User: A tryptophan on one strand of the target, a WH1 domain-containing protein from birds (Neognathae), lies against the third helix of a 63-residue minibinder.

The target sequence, possibly just one domain, is: GATGSTGVTGNARAAVLLYDDPHKQWVPAGGGPQTLSCVQLYHHPGTHGFRLVGRKMQPDQQVVLNCPLGRGLRYSAVTPQFHQWREARRVWGLSFGAPREATAFADAVLWALRALDEGDKRGVPHTMGVPTAADTPPNPQAAAGGPRASRGGRR

The starting binder is: MPNAFVELIIAILRSMSPDERRETLRSFERSVRDFERRGGGGDFDDFSRVFIEQLAALREELA

This is the structural model for those sequences.
Amino acid sequence: GATGSTGVTGNARAAVLLYDDPHKQWVPAGGGPQTLSCVQLYHHPGTHGFRLVGRKMQPDQQVVLNCPLGRGLRYSAVTPQFHQWREARRVWGLSFGAPREATAFADAVLWALRALDEGDKRGVPHTMGVPTAADTPPNPQAAAGGPRASRGGRR
Amino acid sequence: MPNAFVELIIAILRSMSPDERRETLRSFERSVRDFERRGGGGDFDDFSRVFIEQLAALREELA
């Protein structure tokens, strides 16, 4: 429904991939004809949670990614146009066409992860404290300035 | 045999303007060259390494 789309806090075009561990390769998420996907970061007003949703843009419009953003999720953006993370024992990948779009999307995701973590630390959960945010997505203006989920510094 | 990864990358490139396509290909090439310069290791985790290796194989096929 249209109600969920008012919570979009990040948006990018990317290919959505799943890691095929038995064959040690990335494959497209979803079947059928391959297209670029619209990938969105949703803020869920009622729970103050976040979700990554990817939908193919061609006539297919198949949802190929629908992943909650859990506290402690590690979003890895170590290459200019490819990001990856683990969720639900799967490894997901996003391949972007433009480095600027990739950077902006990573900033939005990292901002959301920090917001989840800070709400938890201050004892103020991301619940009903936000005025009418249900109708308007939060602006990810803070994403560029915050520390990223840095690599742990190994390997 | 064409695989789904190749199909996906071609679809991405086809969806772009000529300028965007050129920039994307340049970015992919830079990532592959950086990976090769680091001996295939360095700061890359296994997942990113596999992606870059798939790009390198695609570059060879398209050349």
């Amino acid at each position: 429904g249209a109600t969920g789309s008012t919570g979009v806090t990040g948006n990018a075009r990317a290919a959505v991939l799943l890691y095929d561990d038995p064959h040690k390769q990335w494959v497209p998420a979803g079947g059928g004809p391959q297209t670029l996907s619209c990938v969105q970061l949703y803020h869920h007003p009622g729970t103050h949670g976040f979700r990554l949703v990817g939908r193919k843009m061609q006539p297919d419009q198949q949802v190929v990614l629908n992943c909650p953003l859990g506290r402690g999720l590690r979003y890895s953006a170590v290459t200019p146009q490819f990001h990856q993370w683990r969720e639900a024992r799967r490894v997901w990948g996003l391949s972007f066409g433009a480095p600027r779009e990739a950077t902006a999307f990573a900033d939005a995701v990292l901002w959301a992860l920090r917001a989840l973590d800070e709400g938890d630390k201050r004892g103020v959960p991301h619940t009903m404290g936000v005025p009418t945010a249900a109708d308007t997505p939060p602006n990810p203006q803070a994403a560029a300035g915050g520390p990223r989920a840095s690599r742990g510094g190994r390997r | 045999m064409p695989n789904a990864f190749v199909e996906l990358i071609i679809a991405i490139l086809r969806s772009m303007s000529p300028d965007e396509r050129r920039e994307t290909l340049r970015s992919f090439e830079r990532s592959v060259r950086d990976f090769e310069r680091r001996g295939g290791g360095g700061d890359f985790d296994d997942f990113s390494r596999v992606f870059i290796e798939q790009l390198a194989a695609l570059r060879e096929e398209l050349a």

Expert: That tryptophan is the target's W26. All structures and binding effects here are computed, not measured, and may be mistaken.

User: The binder's A4, in helix 1, touches target P28. Its F47, in helix 3, meets Y19, W26, Q84 and V91. How should the A4P, F47Y mutant rank against the starting parent?

Expert: Level, by prediction. P4 still touches P28. Y47 trades side-chain packing with W26 for a hydrogen bond to target R86, perhaps an even exchange. The parent stays.

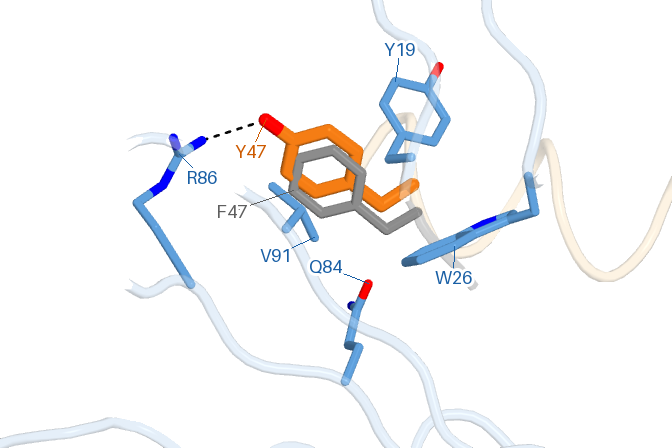
F47Y near target Y19, W26 and R86, with the old side chain gray, the new orange and target residues blue. Throughout, dashed lines are the polar contacts of just the one model drawn; only those that persist from model to model count as bonds in the text.

User: Binder F5 grazes target L17, W26 and P28. True or false: F5Y, together with F47A at the site just described, weakens predicted binding.

Expert: True, by a lot. The binder shifts position, Y5 rests on L17, and A47 loses Q84 and V91. Alanine may leave that site underfilled, though either replacement could be responsible.

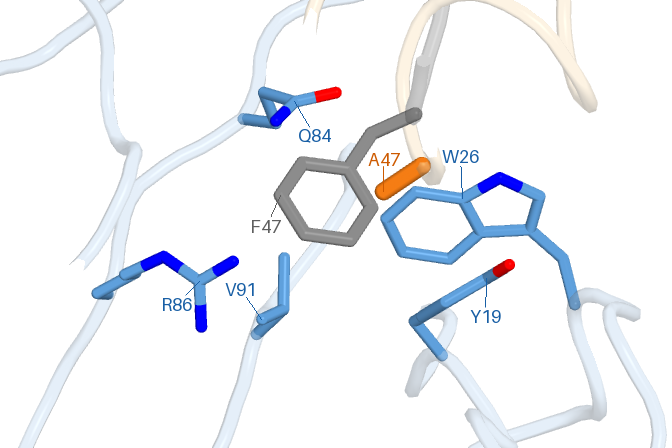
F47A with target Y19, W26, Q84 and V91.

User: Binder I12 lies against target A15 and L36, while loop residue F44 brushes T79. Would I12N with F44A make the binder better?

Expert: Probably not; it looks far worse, and the prediction finds no reliable placement. Losing hydrophobic bulk could harm the interface or the binder's own fold, and the two replacements cannot be separated.

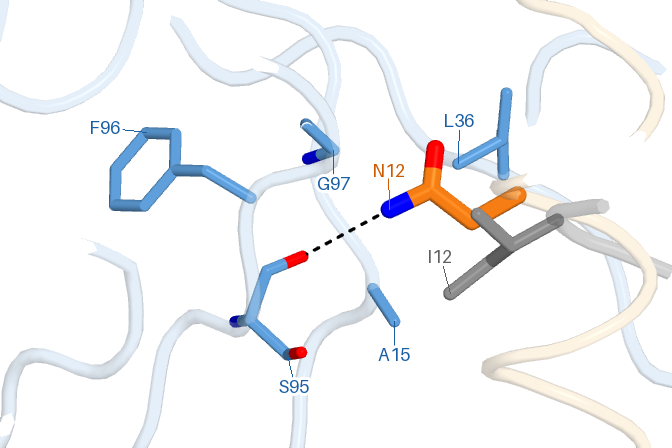
I12N by target A15 and L36.

User: Does A4L, at the binder's contact with target P28, make it stick better?

Expert: No, predicted binding stays about where it is. Leucine still touches just P28, so extra bulk seems to find little use.

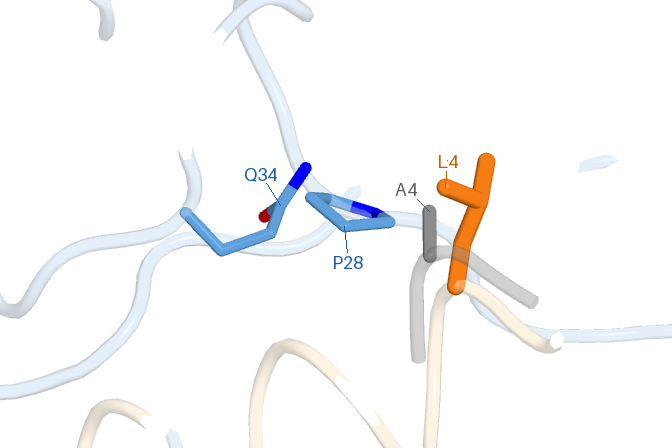
A4L beside target P28 and Q34.

User: Binder F47 meets target Y19, W26, Q84 and V91, and F51 meets L17, W26, F82 and S95. Up, down or flat after F47P with F51Y?

Expert: Up, in the prediction, and this mutant becomes the parent. P47 gives up Q84 but keeps the rest, including a backbone hydrogen bond to W26. Y51 keeps the ring's contacts and adds a hydrogen bond to S95. That bond may help, as may proline's rigidity at the start of a helix, but neither replacement is tested alone.

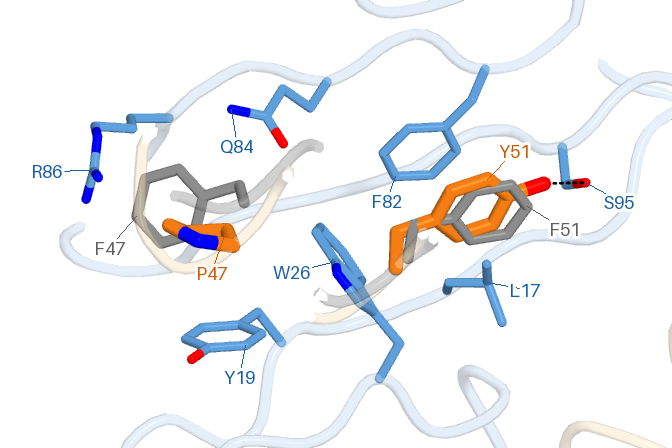
F47P and F51Y among target Y19, W26, F82 and S95.

User: In this parent, S31 of binder helix 2 rests against target T79. Does S31A make it stickier?

Expert: No, it is predicted to be less sticky. Alanine only skims T79, and binder T24 loses its packing with G97. The serine hydroxyl may help seat this helix.

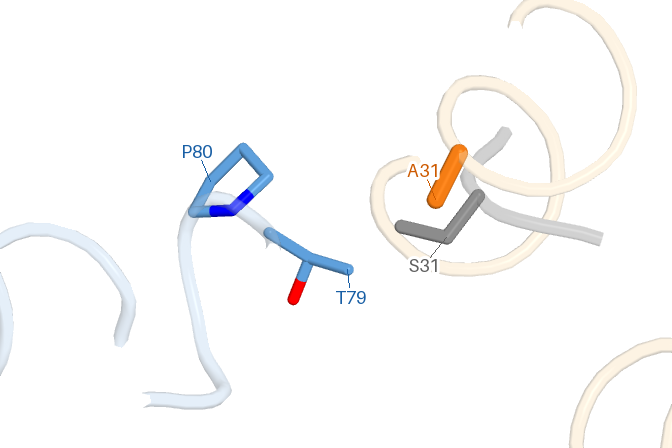
S31A next to target T79 and P80.

User: Binder Y51 touches target L17, W26 and F82 and hydrogen-bonds to S95. Where should Y51L rank?

Expert: Below the parent in predicted binding. Leucine retains W26 and F82 and finds V78, but loses L17 and S95. It probably lacks the reach to span this site, and it has no hydroxyl to offer.

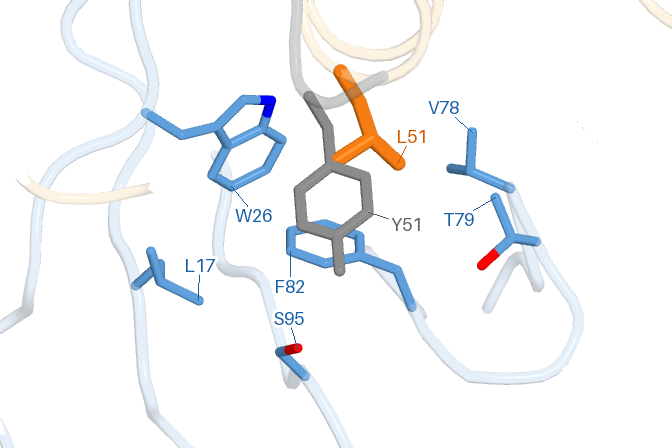
Y51L among target L17, W26, F82 and S95.

User: Binder E7 contacts target Q34. Binder Q54 lies along Q25 and W26, hydrogen-bonding to the W26 backbone. True or false: E7V with Q54R weakens binding.

Expert: True, as modelled. V7 has no lasting contact, and R54 merely grazes Q25. An amide suits the exposed backbone of a strand, so losing that bond is a plausible cause, although E7V may contribute.

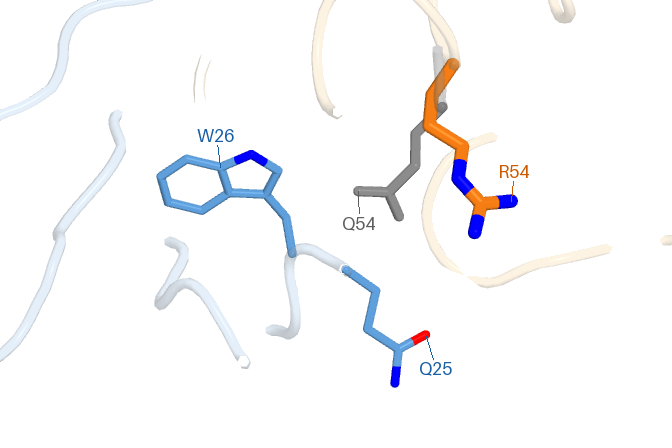
Q54R beside target Q25 and W26.

User: Binder S15 only skims target R13 and L36. Would S15A be an improvement?

Expert: Probably not; it looks unchanged. Alanine skims the same residues, suggesting that the hydroxyl matters little here.

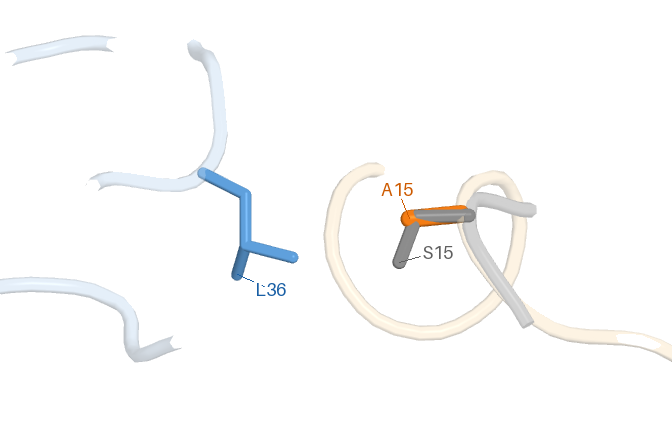
S15A near target L36.

User: Binder I12 sits against target A15, L36 and S95. Does I12Y improve binding?

Expert: No, predicted binding hardly moves. Tyrosine keeps L36, reaches A14, F96 and G97, and hydrogen-bonds to the backbone of R13 and G97. These gains may only offset losing A15 and S95, so isoleucine stays.

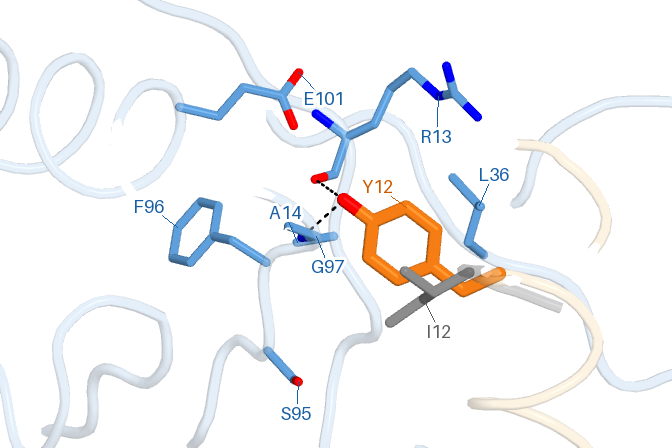
Target R13, A14, L36, F96 and G97 around I12Y.

User: Binder E7 touches target Q34, and Y51 spans L17, W26, F82 and S95. Up, down or flat after E7Q with Y51W?

Expert: Down, by prediction. Q7 keeps Q34, whereas W51 meets W26, T79 and F82, losing L17 and S95 as leucine does. The larger ring probably fits poorly, though its effect is not isolated.

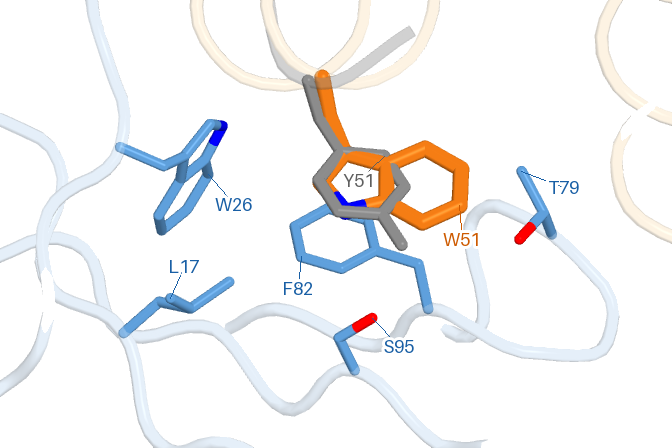
Y51W with target L17, W26, T79, F82 and S95.

User: Binder I9 brushes target S95, and S31 touches T79. Is the I9V, S31A mutant stickier?

Expert: No, it is expected to be less sticky. V9 has no persistent contact. A31 still meets T79, but binder T24 again loses its packing with G97. Since S31A alone also ranks lower, it may account for the drop.

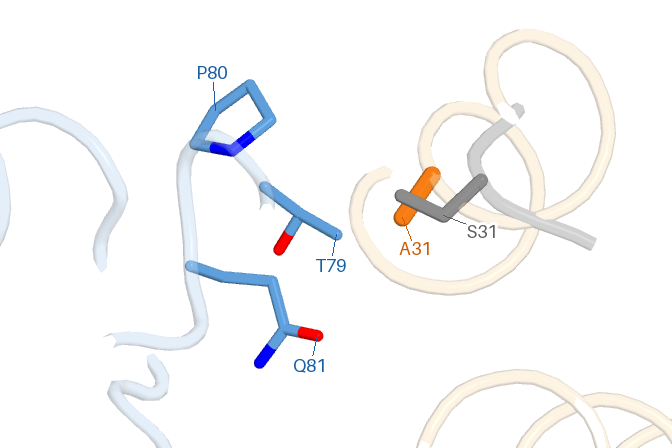
S31A near target T79, P80 and Q81.

User: How should I9E, at that same light contact with target S95, rank?

Expert: Far below the parent in the prediction. Glutamate hydrogen-bonds to S95, but the bonds from binder Y51 to S95 and binder D45 to Q84 disappear. It probably competes with the tyrosine and brings charge into largely nonpolar surroundings.

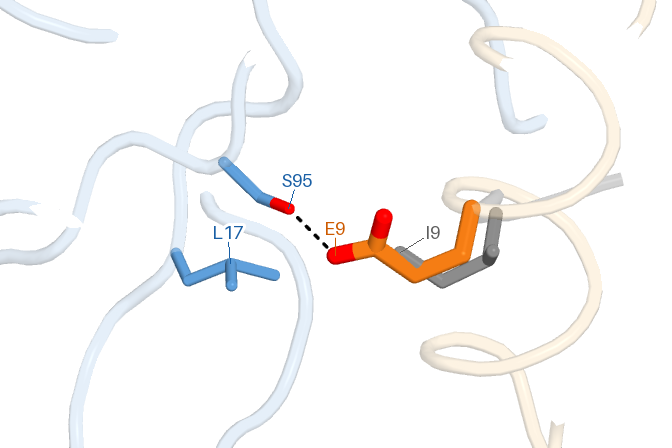
I9E beside target L17 and S95.

User: Binder E7 meets target Q34, and P47 meets Y19, W26 and V91. True or false: E7R with P47F weakens binding.

Expert: False; predicted binding barely shifts, and the parent stays. R7 only brushes Q34, while F47 regains Q84. With Y51 present, proline appears dispensable, which hints that tyrosine drives the pair's earlier gain, though E7R clouds the comparison.

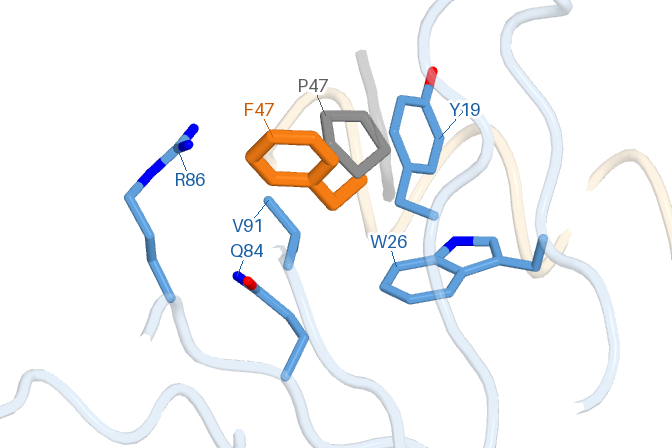
P47F among target Y19, W26, Q84 and V91.

User: T24, in binder helix 2, lies against target G97 and hydrogen-bonds to its backbone. Would T24Y make the binder better?

Expert: Probably not; it looks worse. Tyrosine loses G97 and leans on Q81, which binder F28 stops touching. The ring is likely too long to place its hydroxyl at that nearby backbone.

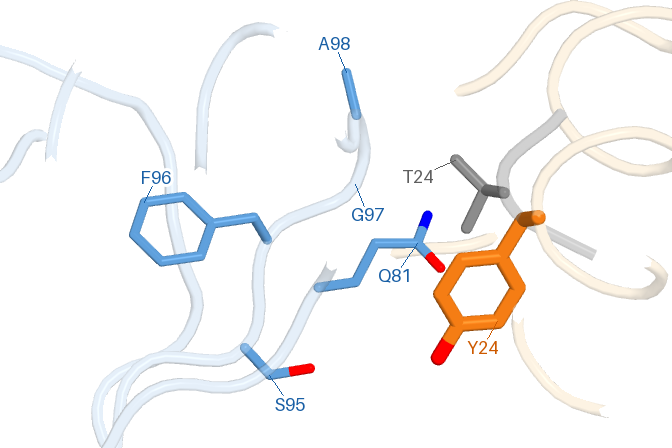
T24Y near target Q81 and G97.

User: And does T24S, at the same G97 contact, help the binder stick?

Expert: Yes, predicted binding improves, and this mutant becomes the parent. Serine keeps the G97 hydrogen bond and also bonds to target Q81 through both side chain and backbone, while binder M16 gains A98. Shedding threonine's methyl group may let the hydroxyl settle between these partners.

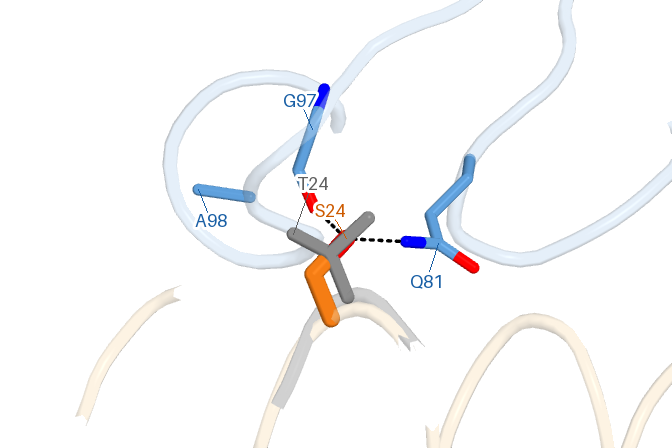
T24S with target Q81, G97 and A98.

User: Binder L8 touches target A15, P28, Q34 and T35, while E29 has no regular partner on the target. Up, down or flat after L8Y with E29R?

Expert: Down, as computed. R29 stays clear of the target. Y8 adds L17, but binder Y51 loses L17 and binder F5 loses W26. The ring may crowd its neighbours, although the charge reversal could also matter.

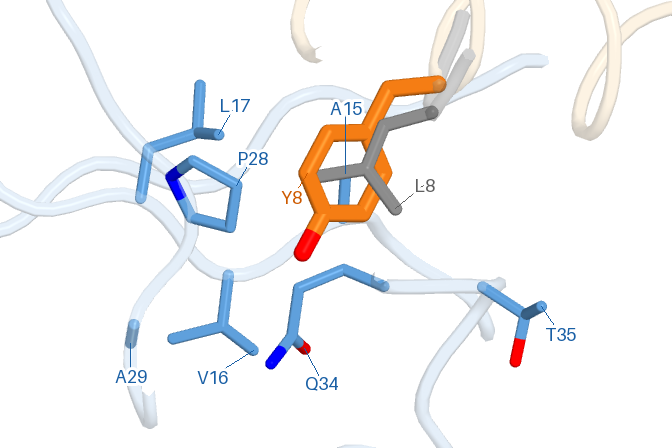
L8Y among target A15, L17, P28, Q34 and T35.

User: Binder I9 grazes target S95, and D34 makes no lasting contact. Does I9M with D34E make it stickier?

Expert: No, it is predicted to be about equally sticky. Methionine sits more fully against S95, and E34 remains unengaged. Position 9 seems to tolerate another hydrophobic side chain far better than glutamate.

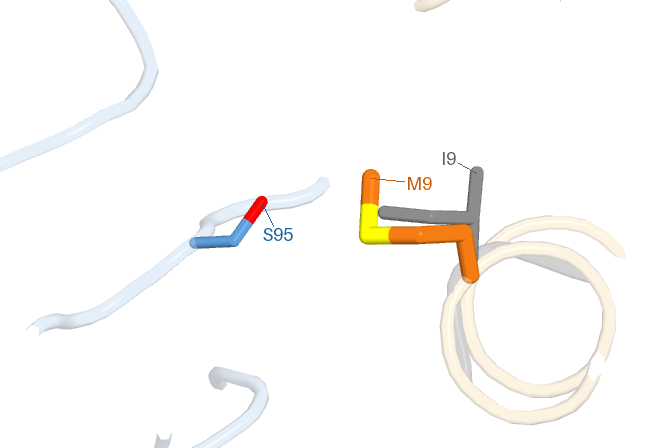
I9M next to target S95.

User: Which design comes out best, and what does this target want?

Expert: The best carries F47P, F51Y and T24S. It ranks far above the start in predicted binding, with a confidently modelled interface.

Its sequence is: MPNAFVELIIAILRSMSPDERRESLRSFERSVRDFERRGGGGDFDDPSRVYIEQLAALREELA

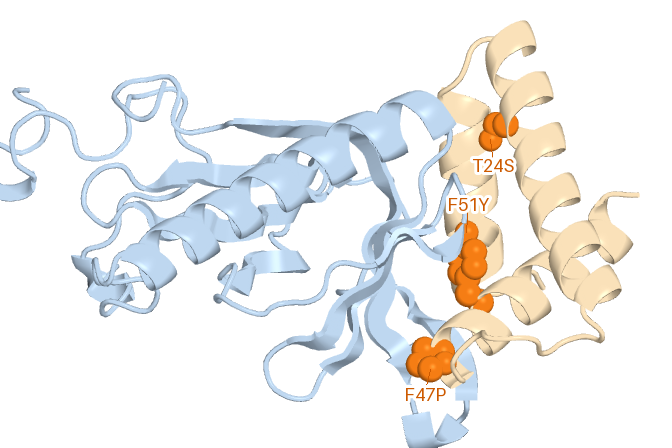
The final complex, with the target pale blue, the binder pale orange and the changed side chains as orange spheres.

The predictions favor a helix 3 that wraps around target W26. Tyrosine at binder position 51 spans L17, W26 and F82 while bonding to S95. Proline or an aromatic ring at 47 covers Y19 and V91, and glutamine at 54 bonds to the W26 backbone.

On helix 2, they favor small hydroxyl side chains: serine at 24 for target Q81 and G97, and at 31 for T79. On helix 1, leucine at 8 and isoleucine at 12 cover the patch around target A15 and L36, with room for tyrosine at 12. Positions 4 and 15 accept the replacements tried without gain.

The clearest things to avoid are glutamate at 9, tyrosine at 24, alanine at 31 and leucine at 51. The predictions also disfavor mutants containing Y51W, F47A, I12N, Q54R or L8Y, though each comes with a second replacement that may share the blame.